Researcher: The target is the DUF3310 domain-containing protein from Bifidobacterium, or possibly one domain of it.
Target sequence: MNKHWVNDPINSPDHYTRSHPGMECIDLTVDTSFCMGNAIKYLWRYHSKGRPVEDLEKARWYLCRCIERGERIAWTRQQRDMLSRLIGQAETVVDCPEYRVWRGIALGDLDSALYDLDQLIEQEENQ
Starting nanobody, numbered straight along the chain: QVQLVESGGGLVQAGGSLRLSCAASGISDSIEEMGWYRQAPGKERELVAGILVDIDMGYYADSVKGRFTISRDNAKNTVYLQMNSLKPEDTAVYYCAADLRRFSSKYYWGQGTQVTVSS

Computed backbone of the complex, before any changes:
């Protein structure tokens, strides 16, 4: 577990990462495939549900389905703007797995996203 | 050997502007991502802005969005950071970083350039 992030200030990292001001998850997922939409949903909310590893594993399951189906993703300009914000919000220190997962999704490089999601799951399991 | 050379740092008054440059050399492969990080005394190095080369997509930390703009010169493997409306809290050493291949997790770092914003 990374002890230095535990609730030091009133504006803790958890509050910062759970809040996506001006953005709703549905706005990113509405025109995606069922599997990609669910992967994004679970990745979006894992901070806020009390079972982060379970949510990340659900995201992983759906991401694997996207890869198996050979999904290619074309993001609209609005979705690219949202992904840009998600990447910027996730990167609080260098080499954070969460920002790399969003980066892979934005690039349409789902194999890279899956690799980094496994790193994020491991991080959450070890706290 | 990959080398990143930053320039453009300095002292500026609050509300002012600076433009940072980072030139990459010694590269035999494609650059996947370039970006800027900063470190203030007693703090960890943090993201400022980055650009995903393949899709030409910039991204920013919330603290600088709307004030800073990242851009890239493809012909020279050079990335720029235009910093407008500077605040004292932007004072830090700014580091350029590059990531060359998707399956390489190795970041290359510049030596840093000091940006100081006075009140």
């Amino acid at each position: 577990m990374n002890k230095h992030w535990v609730n030091d200030p009133i504006n803790s990292p958890d509050h910062y990462t759970r809040s996506h001001p001006g953005m709703e998850c549905i706005d990113l997922t509405v025109d995606t495939s069922f599997c990609m939409g669910n992967a994004i949903k679970y990745l979006w909310r894992y901070h806020s549900k009390g079972r982060p590893v379970e949510d990340l594993e659900k995201a992983r399951w759906y991401l694997c389905r996207c890869i198996e189906r050979g999904e290619r993703i074309a993001w609209t300009r609005q979705q690219r703007d949202m992904l840009s914000r998600l990447i910027g919000q996730a990167e609080t220190v260098v080499d954070c797995p969460e920002y790399r997962v969003w980066r892979g999704i934005a690039l349409g490089d789902l194999d890279s996203a899956l690799y980094d999601l496994d790193q994020l799951i491991e991080q959450e399991e070890n706290q | 050997q990959v080398q990143l050379v930053e320039s453009g740092g300095g002292l500026v008054q609050a509300g002012g502007s600076l433009r940072l440059s980072c030139a990459a050399s010694g590269i035999s492969d494609s650059i996947e991502e370039m970006g800027w990080y900063r470190q203030a005394p007693g703090k960890e190095r943090e993201l400022v802005a980055g650009i995903l080369v393949d899709i030409d997509m910039g991204y920013y930390a919330d603290s600088v969005k709307g004030r800073f703009t990242i851009s890239r010169d493809n012909a020279k493997n050079t990335v720029y950071l235009q910093m407008n409306s500077l605040k004292p809290e932007d004072t830090a050493v700014y580091y350029c970083a590059a990531d060359l291949r998707r399956f390489s997790s190795k970041y290359y770092w510049g030596q840093g350039t000091q940006v100081t914003v006075s009140s």
Everything said here about structure, or about binding improving, worsening or holding steady, is a computed estimate and not a measurement.
The first variant is Leu52Lys, in CDR2. What does Leu52 do, and how does the replacement fare?

Modeller: Leu52 lies against the target's Arg103 and Leu107, both on helices. With lysine there, predicted binding is weaker, so the starting design remains the running best. The model finds no placement of Lys52 that it trusts, so there are no new contacts to read. A likely reason is that a charged side chain is a poor substitute for a greasy one beside Leu107, and it also brings a positive charge towards Arg103.

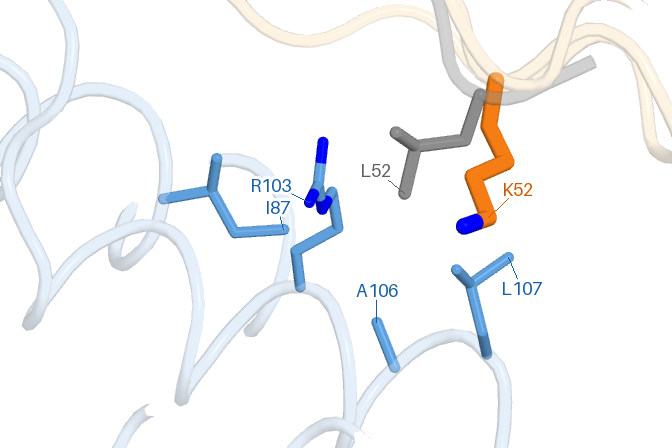
Close-up of Leu52Lys laid onto the earlier design's pose, with the old side chain gray, the new one orange, and target residues Ile87, Arg103, Ala106 and Leu107 blue. These views use one predicted model apiece and draw its polar contacts as dashes; the text goes by what most predictions agree on, which may be fewer bonds.

Researcher: Next is Ile55Phe, also in CDR2. What is Ile55 touching?

Modeller: Its side chain rests on the target's Leu107, while its backbone hydrogen-bonds to the target's Arg80. The replacement is computed to be unfavorable, and the starting design stays in place. Phe55 has no reliably modelled position either. Both side chains are hydrophobic, so size is the likelier problem: the bulkier aromatic ring may not fit where isoleucine did.

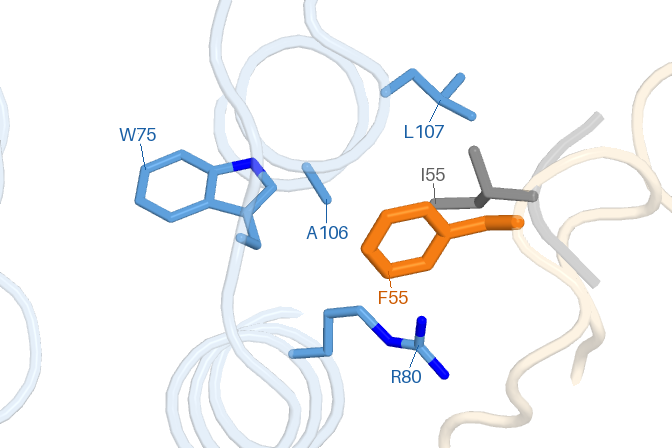
Close-up of Ile55Phe, with target residues Trp75, Arg80, Ala106 and Leu107.

Researcher: Two positions along is Met57. What happens with Met57Gln?

Modeller: Met57 sits over the target's Arg80 and Ser84. Against the running best, still the starting design, glutamine gives weaker predicted binding and is not kept. Its contacts can't be read with confidence. Glutamine is about as long as methionine but polar, so the loss of hydrophobic character probably matters here.

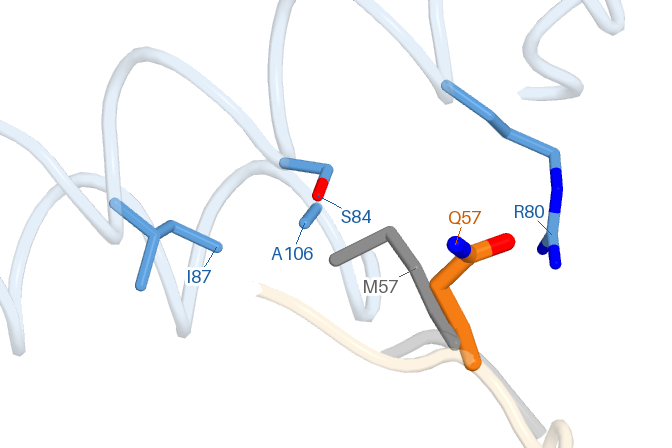
Close-up of Met57Gln laid onto the earlier design's pose, with target residues Arg80, Ser84, Ile87 and Ala106.

Researcher: The same position can keep a greasy side chain. How does Met57Leu compare?

Modeller: The starting point is the same, with Met57 against the target's Arg80 and Ser84. This time predicted binding is stronger, and Leu57 is carried forward in a new running best. Leucine holds both of those contacts. Nearby, the binder's Ile55 now also meets the target's Ala106, and the binder's Tyr37, a framework residue, hydrogen-bonds to the target's Glu91. Leucine plausibly keeps the hydrophobic contact while letting its neighbors settle better.

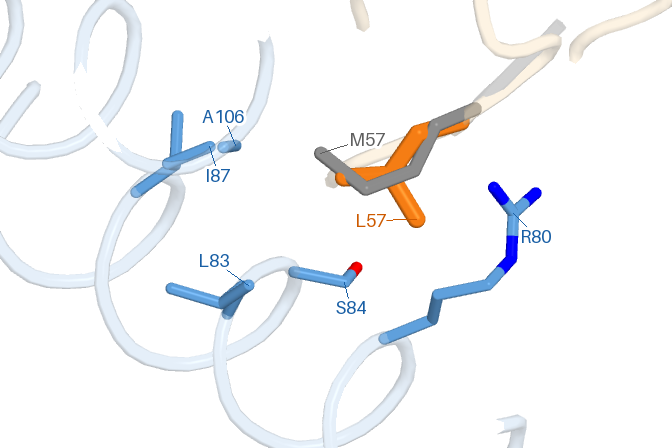
Close-up of Met57Leu, with target residues Arg80, Leu83, Ser84, Ile87 and Ala106.

Researcher: Now a double variant in CDR3: Arg101Lys with Tyr107Arg. What are the old residues doing?

Modeller: Arg101 makes only marginal contact with the target's Arg103, while Tyr107 hydrogen-bonds to the target's Tyr99. Together the replacements are computed to be favorable, and both are carried forward. Lys101 has no lasting contact with the target. Arg107 forms a salt bridge with the target's Glu91, though it also sits near the positive Arg103. The binder's Glu33 and Tyr59 each lose a contact with Tyr99. Pairing opposite charges at Glu91 is a reasonable explanation, but the two replacements were not tested apart.

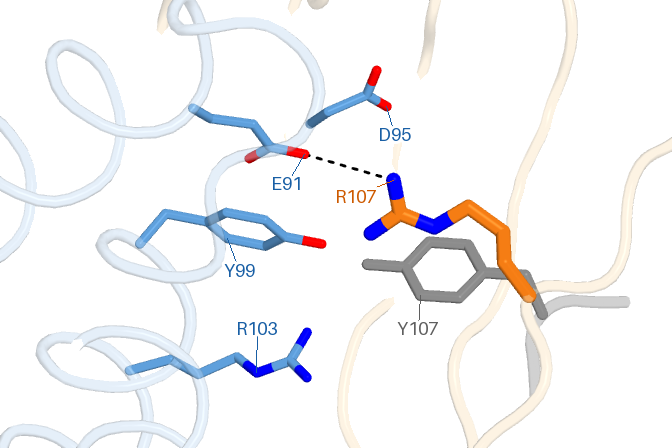
Close-up of Tyr107Arg, with target residues Glu91, Asp95, Tyr99 and Arg103.

Researcher: Another pair follows: Glu33Tyr in CDR1 and Leu57Lys in CDR2. What is at stake at each site?

Modeller: Glu33 makes a salt bridge with the target's Arg103, although it also lies near the target's Glu91, a like charge. Leu57 covers the target's Arg80 and Ser84. Predicted binding is much weaker, so neither replacement is kept. Neither new side chain is placed reliably. Tyrosine gives up the negative charge facing Arg103, and lysine puts a positive charge near Arg80; either could contribute, and the pair can't say how much.

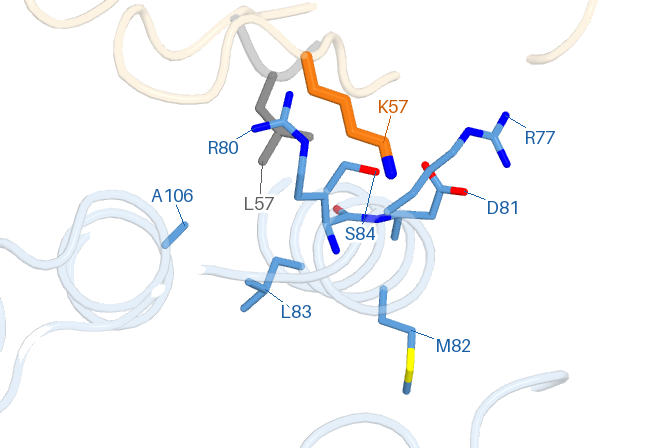
Close-up of Leu57Lys laid onto the earlier design's pose, with target residues Arg77, Arg80, Asp81, Met82, Leu83, Ser84 and Ala106.

Researcher: What about a subtler change there, Leu57Ile?

Modeller: Leu57 still rests on the target's Arg80 and Ser84 in the running best. Isoleucine is computed to be unfavorable, and leucine stays. Ile57 keeps Arg80 but loses Ser84. The binder's Ile55 loses both its backbone hydrogen bond to Arg80 and its contact with Ala106, while the binder's Leu47 and Tyr59 gain contact with the target's Gly88. The two side chains are equally greasy, so the difference probably lies in shape: isoleucine branches closer to the backbone.

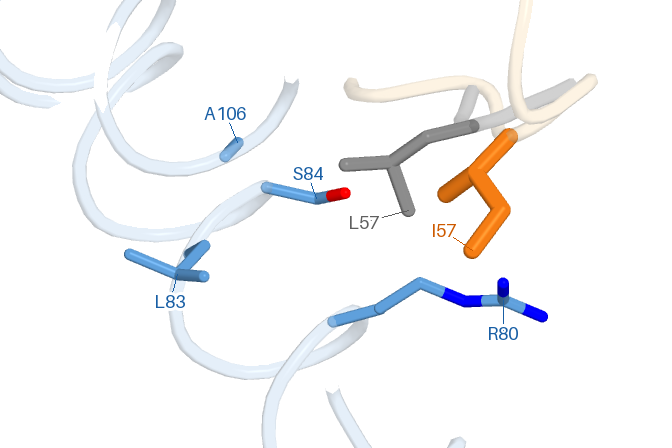
Close-up of Leu57Ile, with target residues Arg80, Leu83, Ser84 and Ala106.

Researcher: Back to CDR3, with Asp99Glu. Which target residue does Asp99 face?

Modeller: It forms a salt bridge with the target's Arg103. Lengthening the acid makes predicted binding stronger, and Glu99 joins the running best. Glu99 keeps Arg103 and adds a salt bridge with the target's Arg100, despite lying near the target's negative Asp95. The binder's Glu33 also regains its hydrogen bond to Tyr99. The likely benefit is reach: the same charge on a longer side chain can engage two arginines.

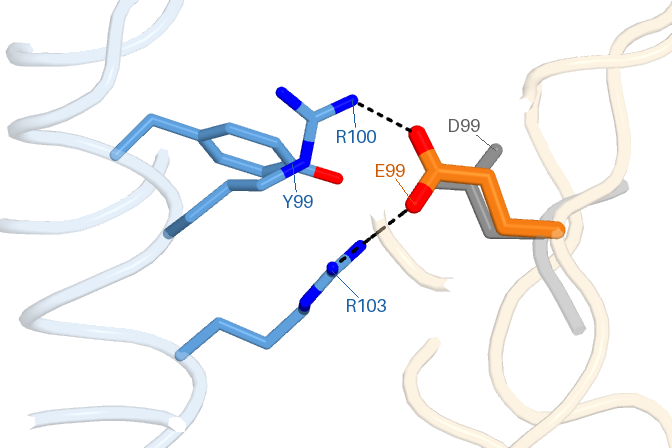
Close-up of Asp99Glu, with target residues Tyr99, Arg100 and Arg103.

Researcher: The next variant combines Glu33Lys and Gly58Leu. What do those two residues contribute in the running best?

Modeller: Glu33 bridges to the target's Arg103 and both touches and hydrogen-bonds to its Tyr99. Gly58, in CDR2, uses its backbone to hydrogen-bond to the target's Ser84. The outcome is roughly level, so the running best is unchanged. Lys33 switches to a salt bridge with the target's Glu91, and Leu58 retains the backbone bond. Elsewhere, the binder's Glu99 loses its bridge to Arg100. Exchanging one charge pairing for another may explain the balance, but the separate effects are unknown.

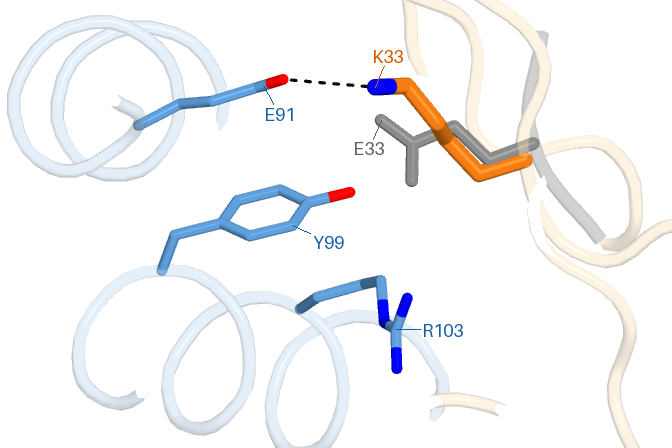
Close-up of Glu33Lys, with target residues Glu91, Tyr99 and Arg103.

Researcher: Then two CDR2 replacements at once, Leu52Thr and Leu57Arg. Where do the leucines sit?

Modeller: Leu52 lies on the target's Arg103 and Leu107, Leu57 on its Arg80 and Ser84. Predicted binding falls a long way, and both leucines stay. Neither new residue has a dependable position. Threonine is smaller and more polar, while arginine brings its charge close to the target's Arg80. Losing greasy surface at two sites is a fair inference, with no way to divide the blame.

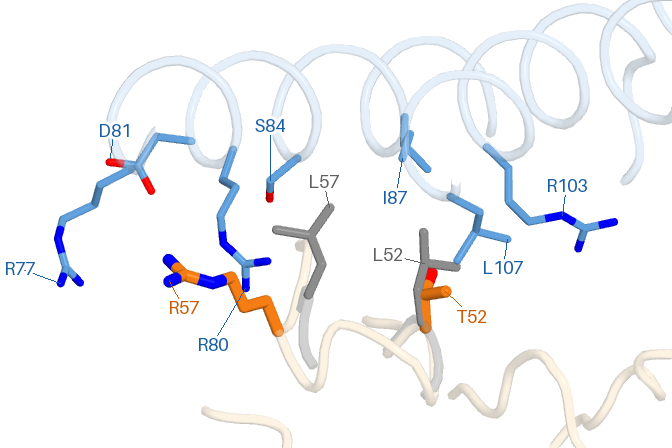
Close-up of Leu52Thr and Leu57Arg laid onto the earlier design's pose, with target residues Arg77, Arg80, Asp81, Ser84, Ile87, Arg103 and Leu107.

Researcher: How does position 58 respond to a charge, as in Gly58Glu?

Modeller: Gly58 offers the target's Ser84 a hydrogen bond from its backbone. Glutamate there leaves predicted binding essentially unchanged, so glycine stays. The bond to Ser84 survives, and the new side chain adds no listed contact, which fits the flat result. There are small shifts elsewhere: the binder's Arg45 gains the target's Val94, while its Ser104 loses a backbone bond to Arg103.

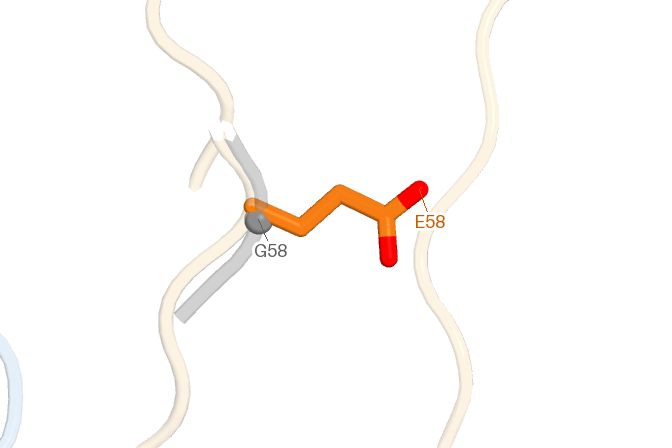
Close-up of Gly58Glu, where no target residue is close enough to be drawn.

Researcher: And Asp29Ser, in CDR1?

Modeller: Asp29 has no lasting contact with the target. The replacement is computed to be neutral, and the running best keeps aspartate. Ser29 makes no lasting contact either. The binder's Arg107 gains contact with the target's Asp95, and its Glu33 loses some contact with Tyr99. A residue this detached from the interface probably has little direct influence.

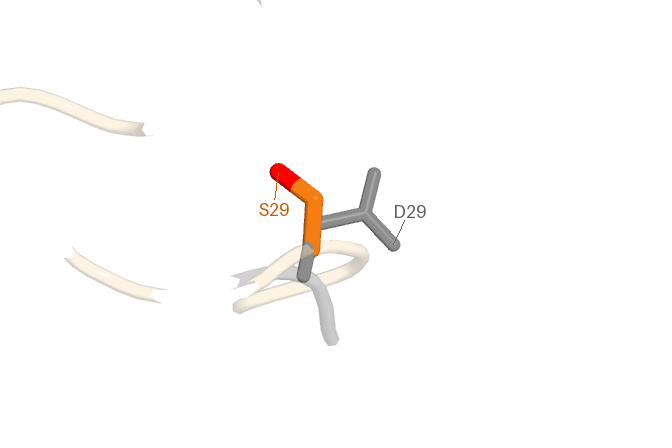
Close-up of Asp29Ser, where no target residue is close enough to be drawn.

Researcher: Next, two CDR3 replacements: Arg102Gly and Ser105Thr. Do the old residues touch the target?

Modeller: Hardly. In the running best Arg102 has no stable contact, and Ser105 only grazes the target's Arg100. Even so, the pair is computed to be strongly unfavorable, and neither is kept. Thr105 now rests on Arg100, and the binder's Phe103 reaches the target's Tyr115, but Ser104 between them loses its backbone hydrogen bonds to Arg100 and Arg103. Glycine may loosen the loop, yet the contacts don't fully account for so large a drop.

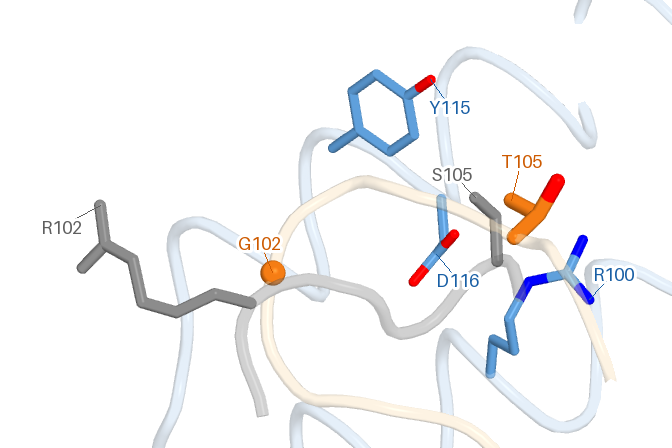
Close-up of Ser105Thr and Arg102Gly, with target residues Arg100, Tyr115 and Asp116.

Researcher: What about Glu33Leu together with Leu52Asp?

Modeller: Glu33 pairs with the target's Arg103 and Tyr99; Leu52 lies on Arg103 and Leu107. Predicted binding is far weaker, and the running best stands. The model is unsure where either new side chain goes. The pair removes a charge at one site and a greasy contact at the other. The loss beside Leu107 is a plausible contributor, but its share is unknown.

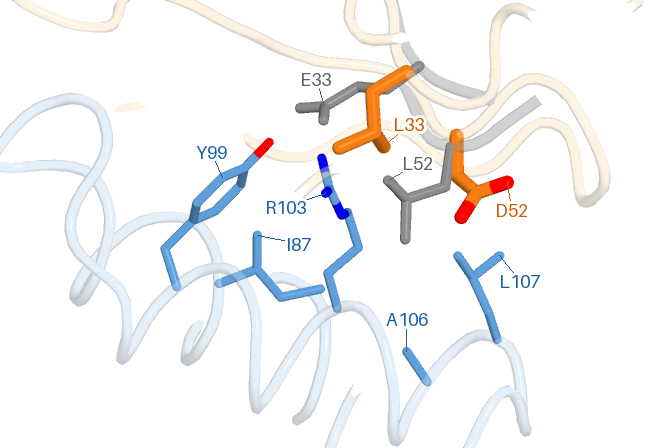
Close-up of Leu52Asp and Glu33Leu laid onto the earlier design's pose, with target residues Ile87, Tyr99, Arg103, Ala106 and Leu107.

Researcher: And Ser104Ala, back in CDR3?

Modeller: Ser104 contacts the target through its backbone, with hydrogen bonds to Arg100 and Arg103. Alanine makes no clear difference to predicted binding, so serine remains. Ala104 keeps the bond to Arg103 but not the one to Arg100. Since the serine side chain made no listed contact, its hydroxyl is probably dispensable.

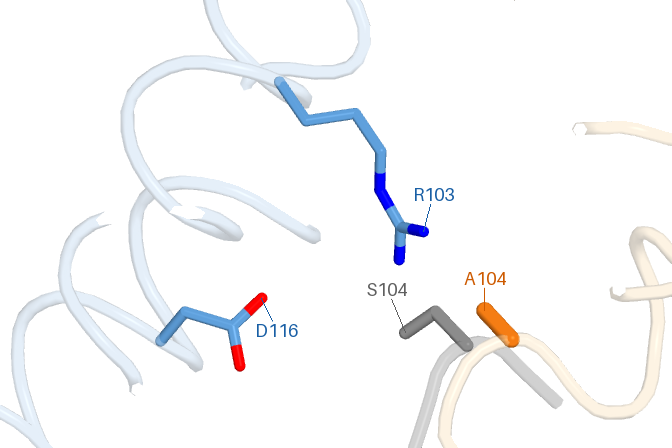
Close-up of Ser104Ala, with target residues Arg103 and Asp116.

Researcher: That completes the variants. Which design comes out best?

Modeller: The one carrying Met57Leu, Arg101Lys, Tyr107Arg and Asp99Glu. Its predicted binding is far stronger than the starting design's, though the modelled interface earns only moderate confidence.
Final design: QVQLVESGGGLVQAGGSLRLSCAASGISDSIEEMGWYRQAPGKERELVAGILVDIDLGYYADSVKGRFTISRDNAKNTVYLQMNSLKPEDTAVYYCAAELKRFSSKRYWGQGTQVTVSS

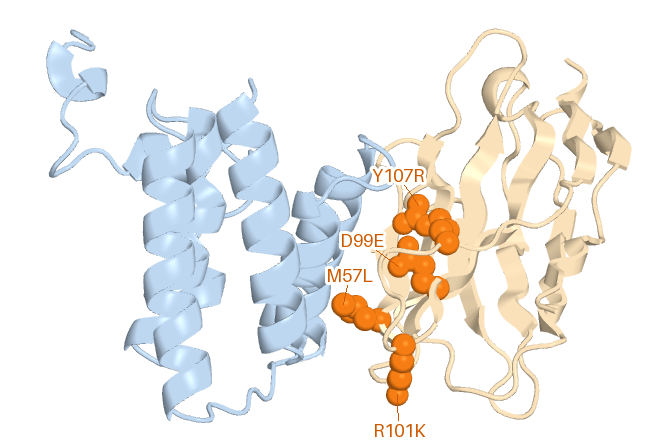
The whole final complex, target pale blue and binder pale orange, with the side chains that differ from the start as orange spheres.

Researcher: What, then, does this target want from a binder?

Modeller: The predictions favor greasy CDR2 side chains over the target's helices. Position 57 does best with leucine: methionine and isoleucine are weaker, glutamine fares worse than methionine, and lysine and arginine appear only in pairs that fail badly. Position 52 favors leucine beside Leu107; lysine alone is unfavorable, as are the pairs containing threonine or aspartate. At position 55, isoleucine is preferred to phenylalanine.

Around that patch, charge should be matched. An acid at position 99 suits Arg100 and Arg103, with glutamate ahead of aspartate. Arginine at 107 can pair with Glu91, though its benefit was seen only alongside Lys101. Glu33 also engages Arg103, but is not strictly required: lysine there, with Leu58, breaks even.

Positions 29, 58 and 104 tolerate the single replacements tried, and 58 and 104 contact the target through their backbones. What to avoid is polar or charged side chains at 52 and 57, extra bulk at 55, and the combined change at 102 and 105, whose cost remains partly unexplained.